Editing a nanobody against a putative Zn-dependent protease

The target, a putative Zn-dependent protease with an MMP-like domain: MPISLTRSELFDDYVRESVERLERRWPQLIDVEFAVQEVPLADAGAPEPEAVPLGRVIAAAQGRKSRIIVYRRPVEIRVKTRDDRAALVHEILIEQVADLLGLSPDAIDPRYDEE

The starting nanobody (VHH): QWQLVESGGGLVQAGGSLRLSCTASGFTRSKYIMGWYRQTAGNEREWVAFINIGGDKSYADSVKGRFTISRDNAKNTVYLQMNSLKPEDTAVYYCATRAFFGSILPLYWGQGTPVTVSS

The two are predicted to dock like this:
């Protein structure tokens, strides 16, 4: 197995594949900006001792598109195998898209884990 | 920078067939997958078909059974075989893919290829 792929390149692949799967069902996502960041930035004045976020939704404003961010390091700390990382990335994106669209996560991709 | 080039559009009578092609170039990493979209004047782009890296295919209900998506990875080309065409299939057809640019995953579009289905 070649070692040329980095962890960040593998993680990017999980995100891309999940986004493409969700866009098949939700074409309005073509106007959403998806991104991967290594770690979350601290919110102004807020401590962060208990739960590290795995992603974030930033709603459209001031001529900017909505943005969905997945945080790589928190995911990689939480789960270790490639399959588990791909699954967690997809779950994060389902939750973020649900938040953005005002729908329940079950409505977003109800058959993901049944295949 | 990605470049997507569609071809194969044109004028065809109802019941006829066309084969669209989408060739990707300019990428520096692994190959990426294509979706097909279409747009009529005054309307939003409508998703038509998608093929993922693993070869899984999906279609909008309006085209199931009539359109087939396929891929030639050696040529970085995705095809849309459109059979039993109807006047309501008249649109500009676009291919699109997502590819990372730094930390951001933008959606890249081709210029579009017009398809006209006459009754």
């Amino acid at each position: 197995m070649p070692i040329s792929l980095t962890r960040s390149e593998l993680f990017d692949d999980y995100v891309r594949e999940s986004v493409e799967r969700l866009e098949r069902r939700w074409p309005q996502l073509i106007d959403v900006e998806f991104a991967v960041q290594e770690v979350p930035l601290a919110d102004a004045g807020a401590p962060e001792p208990e739960a590290v976020p795995l992603g974030r939704v930033i709603a459209a404003a001031q001529g900017r598109k909505s943005r969905i961010i997945v945080y790589r390091r928190p995911v990689e700390i939480r789960v270790k195998t490639r399959d588990d990382r791909a699954a967690l990335v997809h779950e994060i994106l389902i939750e973020q898209v649900a938040d953005l669209l005002g729908l329940s996560p079950d409505a977003i991709d109800p058959r993901y884990d049944e295949e | 920078q990605w470049q997507l080039v569609e071809s194969g559009g044109g004028l065809v009578q109802a019941g006829g067939s066309l084969r669209l092609s989408c060739t990707a170039s300019g990428f520096t990493r692994s190959k990426y997958i294509m979706g097909w979209y279409r747009q009529t004047a005054g309307n939003e782009r409508e998703w038509v078909a998608f093929i993922n890296i693993g070869g899984d295919k999906s279609y909008a209900d309006s085209v199931k059974g009539r359109f087939t998506i396929s891929r030639d990875n050696a040529k970085n080309t995705v095809y849309l075989q459109m059979n039993s065409l109807k006047p309501e299939d008249t649109a500009v057809y676009y291919c699109a893919t997502r590819a990372f640019f730094g930390s951001i995953l933008p959606l890249y579009w081709g210029q579009g290829t017009p398809v006209t289905v006459s009754s």

The site comprised an acid-rich helical stretch of the target, from E9 to I30, and a strand from E33 to V36. The binder's CDR1 and CDR2 faced the helical part, CDR3 reached both helix and strand, and framework residues lay against target R24 and I30. Numbering is sequential along each chain and follows no antibody scheme. All structures and binding outcomes here were computed rather than measured. Each round edited the best design so far, called the reference.

Round 1 changed S to D at position 58, in CDR2, where the serine only grazed target R24. The variant was predicted to bind more tightly than the starting design and became the reference. D58 formed a salt bridge with that arginine, which likely explained the gain, and binder R98 picked up packing against target E20.

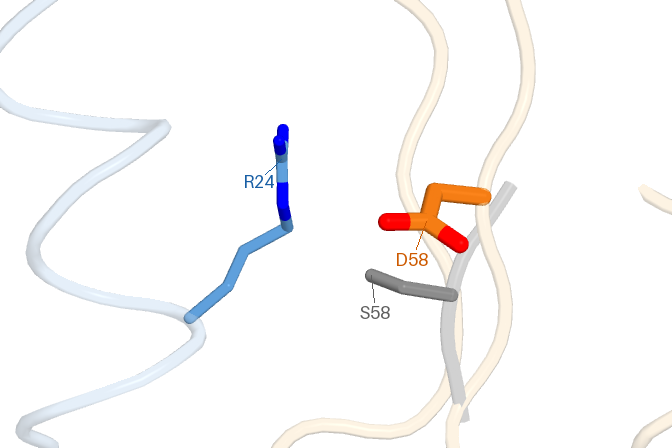
S to D at position 58 beside target R24, with the old side chain gray, the new one orange and target residues blue. These views use one predicted model apiece and draw its polar contacts as dashes; the text follows the consensus of the predictions, so the two can differ.

Round 2 changed R to K at position 98, in CDR3. The arginine lay against target V19, E20 and F34, formed a salt bridge with E23 and hydrogen-bonded to the L29 backbone. Predicted affinity showed a large decline, and the reference stayed. The variant could not be placed reliably on the target. Lysine keeps the charge, so the missing feature was probably arginine's flat guanidinium group, which donates hydrogen bonds in several directions.

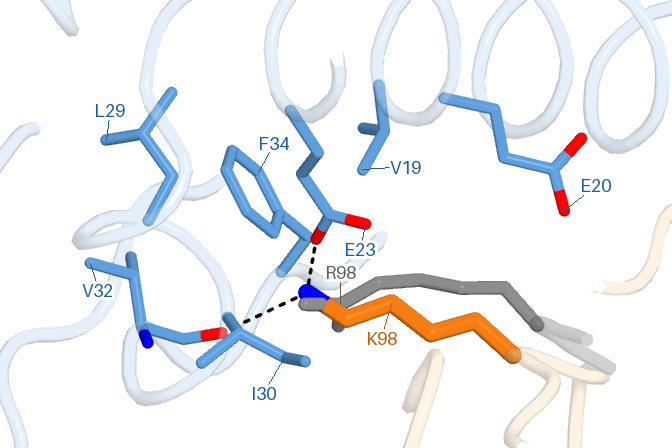
R to K at position 98, with target V19, E20, E23, L29 and F34.

Round 3 changed Y to L at position 32 and L to I at position 105. Binder Y32, in CDR1, had no persistent target contact; L105, in CDR3, touched target R16, V19 and F34. Modelled binding improved, and both edits were carried forward. L32 made no lasting contact either, while I105 kept a backbone hydrogen bond with F34 but lost V19. Binder R29 and N52 gained hydrogen bonds to target E9 and E17, respectively, as R98 and F100 shed some packing. The loops may have resettled, but neither edit could be credited alone.

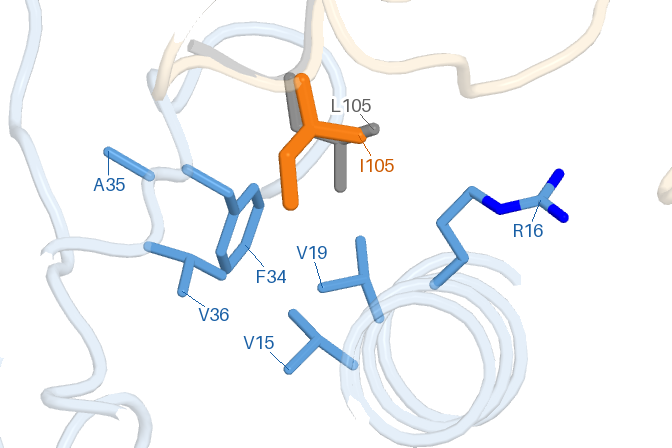
L to I at position 105, with target V15, R16, V19 and F34.

Round 4 changed N to K at position 52, in CDR2, where the asparagine hydrogen-bonded to target E17. The variant was predicted to bind less tightly than the reference and was dropped. K52 sat near target R21 and R24 instead of pairing with E17, apparently trading a hydrogen bond for repulsion. Even an acid-rich surface can be locally positive.

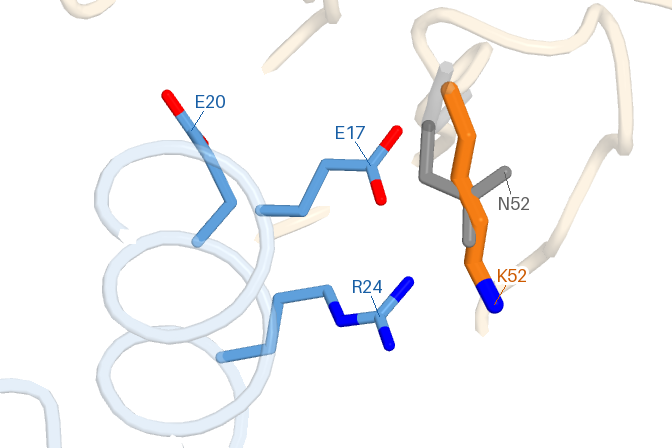
N to K at position 52, with target E17, E20 and R24.

Round 5 changed I to H at position 53, in CDR2, and I to L at position 104, in CDR3. These isoleucines rested on target D13 and E33, respectively. Computed affinity declined, and neither edit was kept. L104 still met E33, but H53 had no stable partner and binder N52 lost its hold on target E17. That loosening of CDR2 may have outweighed a new salt bridge from binder R29 to target D12, though the edits were not separated.

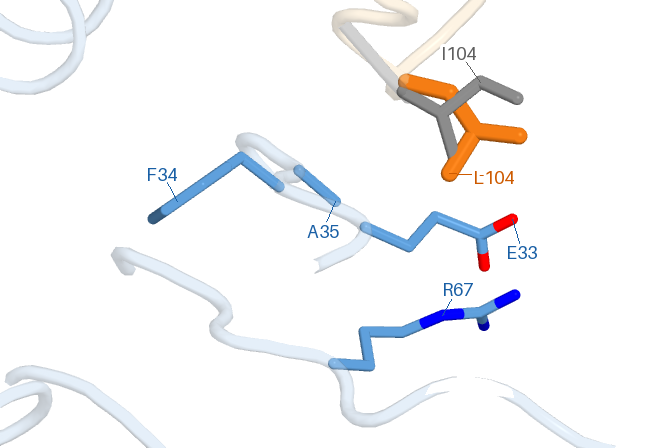
I to L at position 104, with target E33, F34, A35 and R67.

Round 6 changed I to T at position 33 and G to R at position 54. Binder I33, in CDR1, lay against target R16, E17 and E20; G54, in CDR2, just brushed E17. Predicted binding improved greatly, and the pair entered the reference. T33 hydrogen-bonded to E20, and R54 formed a salt bridge with E17, which binder N52 released. Giving both glutamates complementary partners plausibly suited this charged surface better than a hydrocarbon side chain and a glycine had. Each edit's share was unknown.

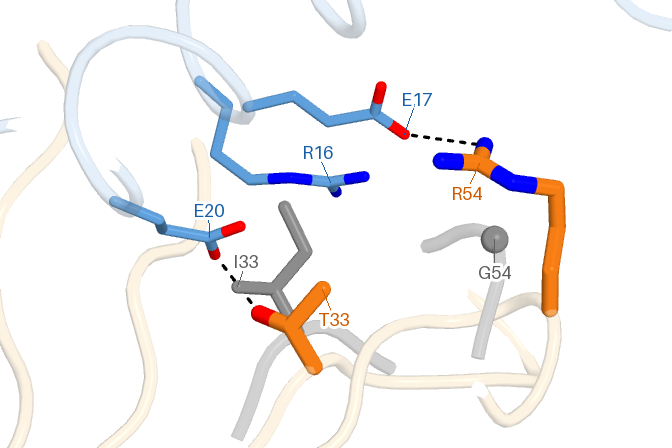
I to T at position 33 and G to R at position 54, with target R16, E17 and E20.

Round 7 changed D to E at position 56, a CDR2 residue with no consistent target contact. The variant was expected to bind less tightly than the reference and was set aside. E56 found no partner either, so the contacts did not explain the loss.

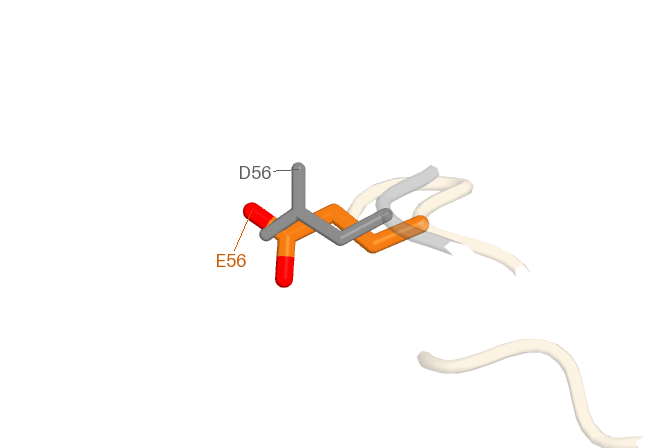
D to E at position 56, with no target residue near enough to draw.

Round 8 changed I to R at position 53 and S to G at position 103. Binder I53 now skimmed target R16 and E17, while S103, in CDR3, shared a backbone hydrogen bond with target V36. Modelled affinity fell steeply, and the reference stood. R53 formed a salt bridge with target D13 but came close to the positive R16, and binder T33 lost its packing on target E20. G103 kept the backbone bond. Charge repulsion, a more flexible CDR3 or both could have been responsible.

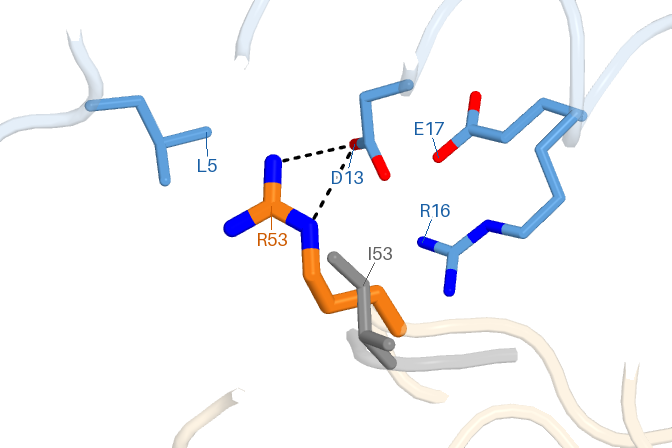
I to R at position 53, with target L5, D13, R16 and E17.

Round 9 combined R to K at position 98 with S to G at position 103. The arginine held target E23 and the L29 backbone while lying along R16, V19, E20 and F34; the serine bonded to the V36 backbone. Predicted binding deteriorated sharply, and both edits were discarded. No dependable bound arrangement emerged. Judging from round 2, the lysine alone could have accounted for this.

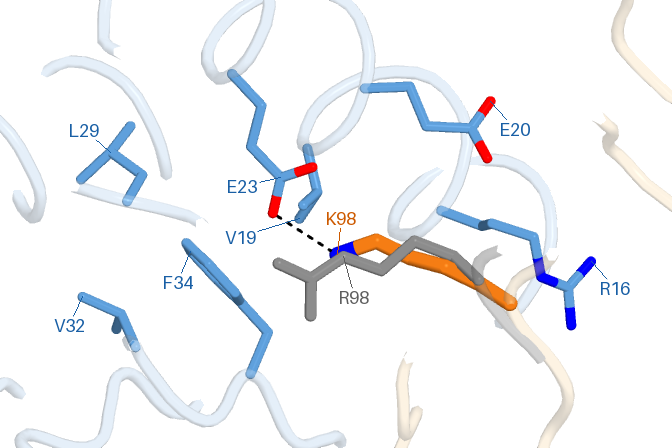
R to K at position 98, with target R16, V19, E20, E23, L29 and F34.

Round 10 changed T to S at position 33 and R to K at position 98. The threonine hydrogen-bonded to target E20, which the arginine also touched beside its salt bridge with E23. The variant was predicted to bind far less tightly and was not kept. Its position on the target was uncertain, and the likely cost of the lysine masked any effect of removing threonine's methyl group.

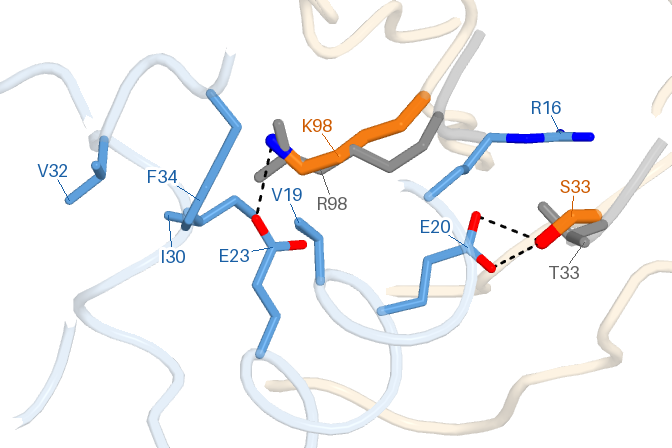
R to K at position 98 and T to S at position 33, with target R16, V19, E20 and E23.

Round 11 changed I to L at position 105, restoring the starting residue. The isoleucine touched target V15, R16 and F34. Computed affinity improved, and this variant became the reference. L105 kept the backbone bond with F34 and reached target V19 again, while binder F100 regained V15. Leucine branches farther from the backbone and probably fitted this hydrophobic patch better. This hinted that the gain in round 3 came from position 32, although the binder had changed elsewhere since then.

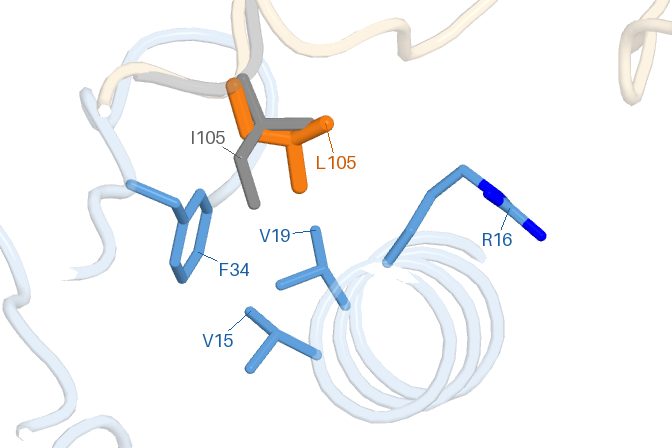
I to L at position 105, with target V15, R16, V19 and F34.

Round 12 changed R to N at both positions 54 and 98. These arginines formed salt bridges with target E17 and E23, respectively. Modelled binding deteriorated severely, and the reference was retained. The variant had no trustworthy placement. Short, neutral asparagines presumably could replace neither the reach nor the charge, but the loss could not be divided between them.

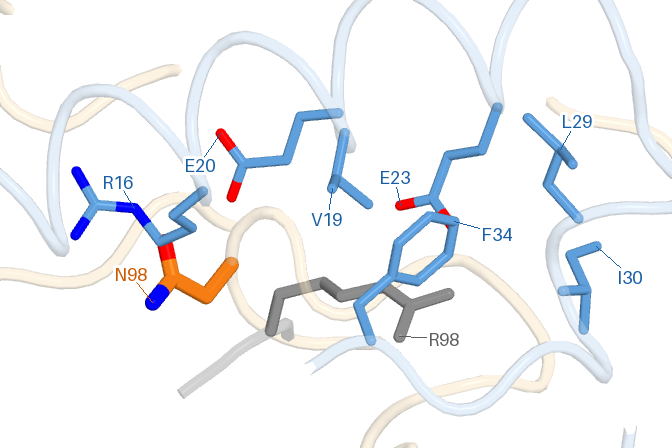
R to N at position 98, laid onto the earlier design's pose, with target V19, E20, E23, L29 and F34.

Round 13 changed F to W at position 50 and I to N at position 104. Binder F50, in CDR2, lay against target E20 and R24, and I104 against target E33. The variant was predicted to bind much less tightly and was dropped. W50 kept only R24, binder D58 lost its salt bridge to that residue, and binder R98 came away from E20. N104 hydrogen-bonded to target R67 instead of resting on E33. The bulkier indole may have disturbed its neighbours, though the asparagine could also have contributed.

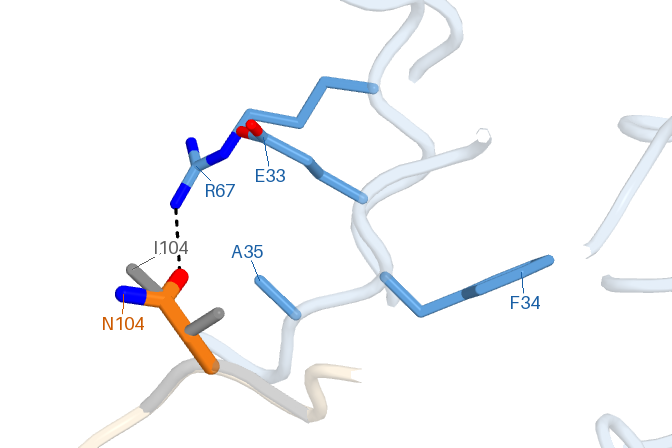
I to N at position 104, with target E33, F34, A35 and R67.

Round 14 changed F to I at position 50 and R to G at position 98. Both old residues touched target E20, with the phenylalanine extending to R24 and the arginine to E23, L29 and F34. Predicted affinity dropped far below the reference, and neither edit was carried forward. The complex could not be modelled with confidence. Removing the whole arginine side chain was probably enough to cause this, leaving the isoleucine's effect unknown.

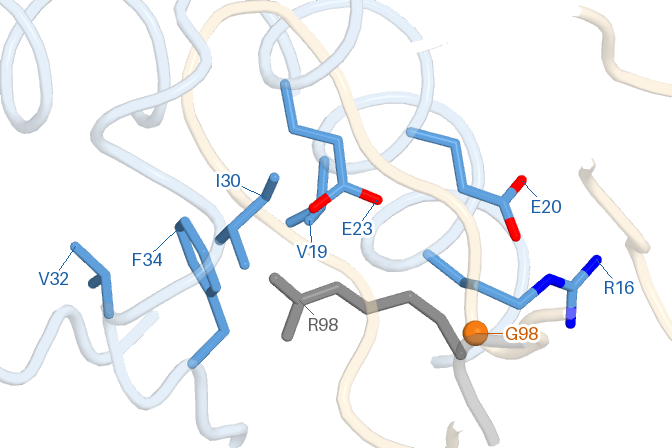
R to G at position 98, laid onto the earlier design's pose, with target V19, E20, E23 and F34.

Round 15 changed R to Q at position 98 and L to I at position 105. Both old side chains lay against target R16, V19 and F34, and the arginine also paired with E23. Computed binding deteriorated greatly, and the reference stayed. No reliable binding geometry was found. Glutamine can donate hydrogen bonds but cannot form a salt bridge, and round 11 had favored leucine over isoleucine, so both edits may have hurt.

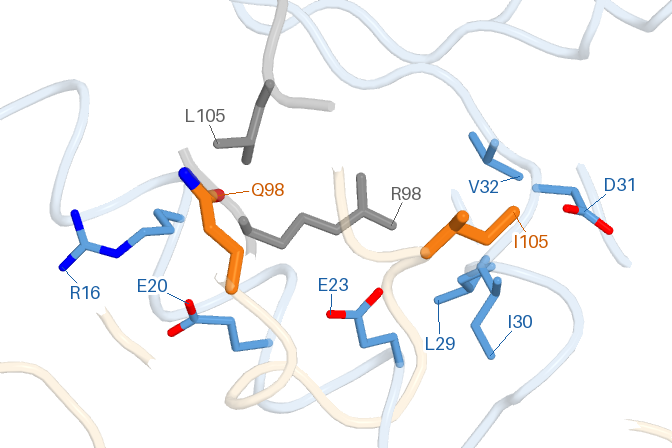
R to Q at position 98 and L to I at position 105, laid onto the earlier design's pose, with target R16, E20, E23 and L29.

Round 16 changed F to Q at position 50, where the ring spanned target E20 and R24. The variant was expected to bind far less tightly and was discarded. Q50 touched only R24, and binder R98 lost its packing against target R16 and E20. Tryptophan had likewise failed to keep E20, suggesting that phenylalanine's particular size and flat shape both covered the helix and helped seat R98.

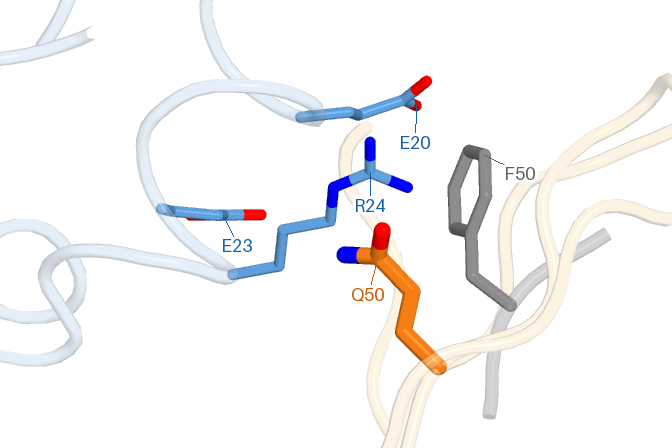
F to Q at position 50, with target E20, E23 and R24.

Round 17 changed I to V at position 104, where the isoleucine rested on target E33. Predicted affinity showed no clear departure from the reference, which kept I104. V104 made only glancing contact with target E33, F34 and A35, so the packing from isoleucine's extra carbon apparently mattered little.

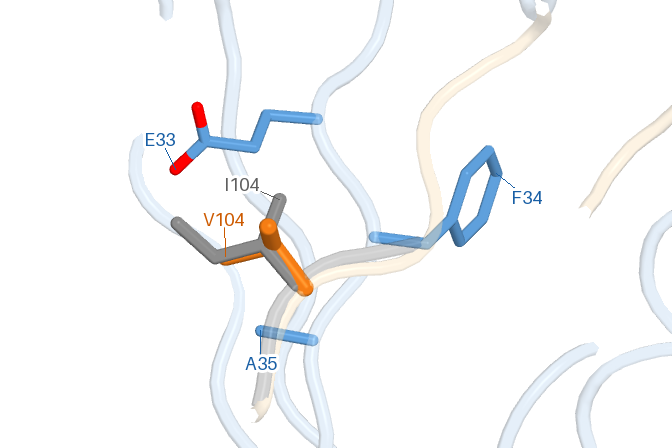
I to V at position 104, with target E33, F34 and A35.

Round 18 paired R to K at position 98 with I to V at position 104. The arginine linked target E23, the L29 backbone and the patch around V19 and F34; the isoleucine met E33. Modelled binding deteriorated sharply, and the pair was dropped. V104 lay against E33 and K98 kept the E23 salt bridge, but the arginine's other contacts vanished and binder F50 lost target E20. Since valine alone had been neutral, lysine was the likely cause.

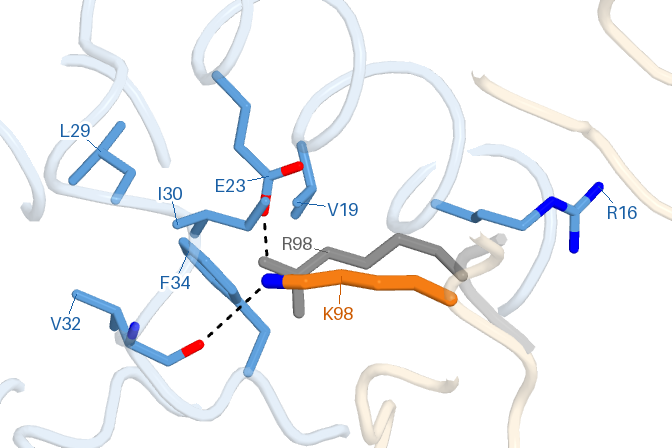
R to K at position 98, with target R16, V19, E23, L29 and F34.

Round 19 paired R to K at position 98 with I to L at position 104, starting from the same contacts around target E23 and E33. The variant was predicted to bind far less tightly, and the reference stood. L104 retained E33, while K98 reached target V19 and E23 but missed R16, E20, F34 and the L29 backbone. The salt bridge survived, again suggesting that charge was only part of arginine's contribution.

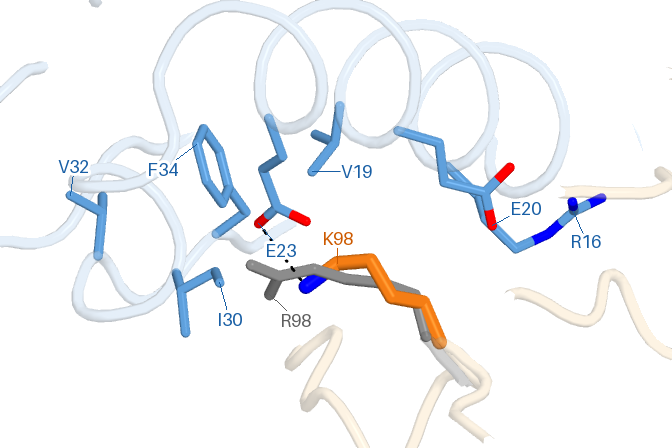
R to K at position 98, with target R16, V19, E20, E23 and F34.

The best design overall was the reference set in round 11: QWQLVESGGGLVQAGGSLRLSCTASGFTRSKLTMGWYRQTAGNEREWVAFINIRGDKDYADSVKGRFTISRDNAKNTVYLQMNSLKPEDTAVYYCATRAFFGSILPLYWGQGTPVTVSS

It carried Y to L at position 32, I to T at position 33, G to R at position 54 and S to D at position 58. It was predicted to bind far more tightly than the start, with a confidently modelled interface.

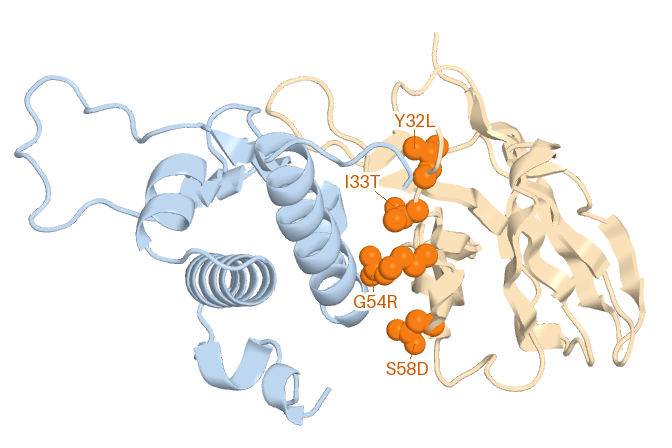
The whole final complex, with the target pale blue, the binder pale orange and side chains that differ from the start as orange spheres.

For this target, the predictions favored arginine at binder position 98 above all, pairing with target E23, bonding to the L29 backbone and packing between helix and strand. Every variant without it fared far worse, including those with lysine. They also favored phenylalanine at 50 over target E20 and R24, and leucine at 105 against target V19 and F34. Backbone bonds from binder 103 and 105 to the target strand, and packing by binder Y37, W47, F100 and L107, supported this core, though those packing residues were never edited. Position 104 accepted isoleucine or valine.

Around the core, the predictions favored polar side chains matched to their immediate neighbours: aspartate at 58 for target R24 and, tested together, threonine at 33 for target E20 and arginine at 54 for target E17. They argued against lysine at 52 near target R21 and R24 and, less certainly, arginine at 53 near target R16. They also disfavored assuming that a conservative swap is safe, since isoleucine at 105 and glutamate at 56 each lowered predicted affinity.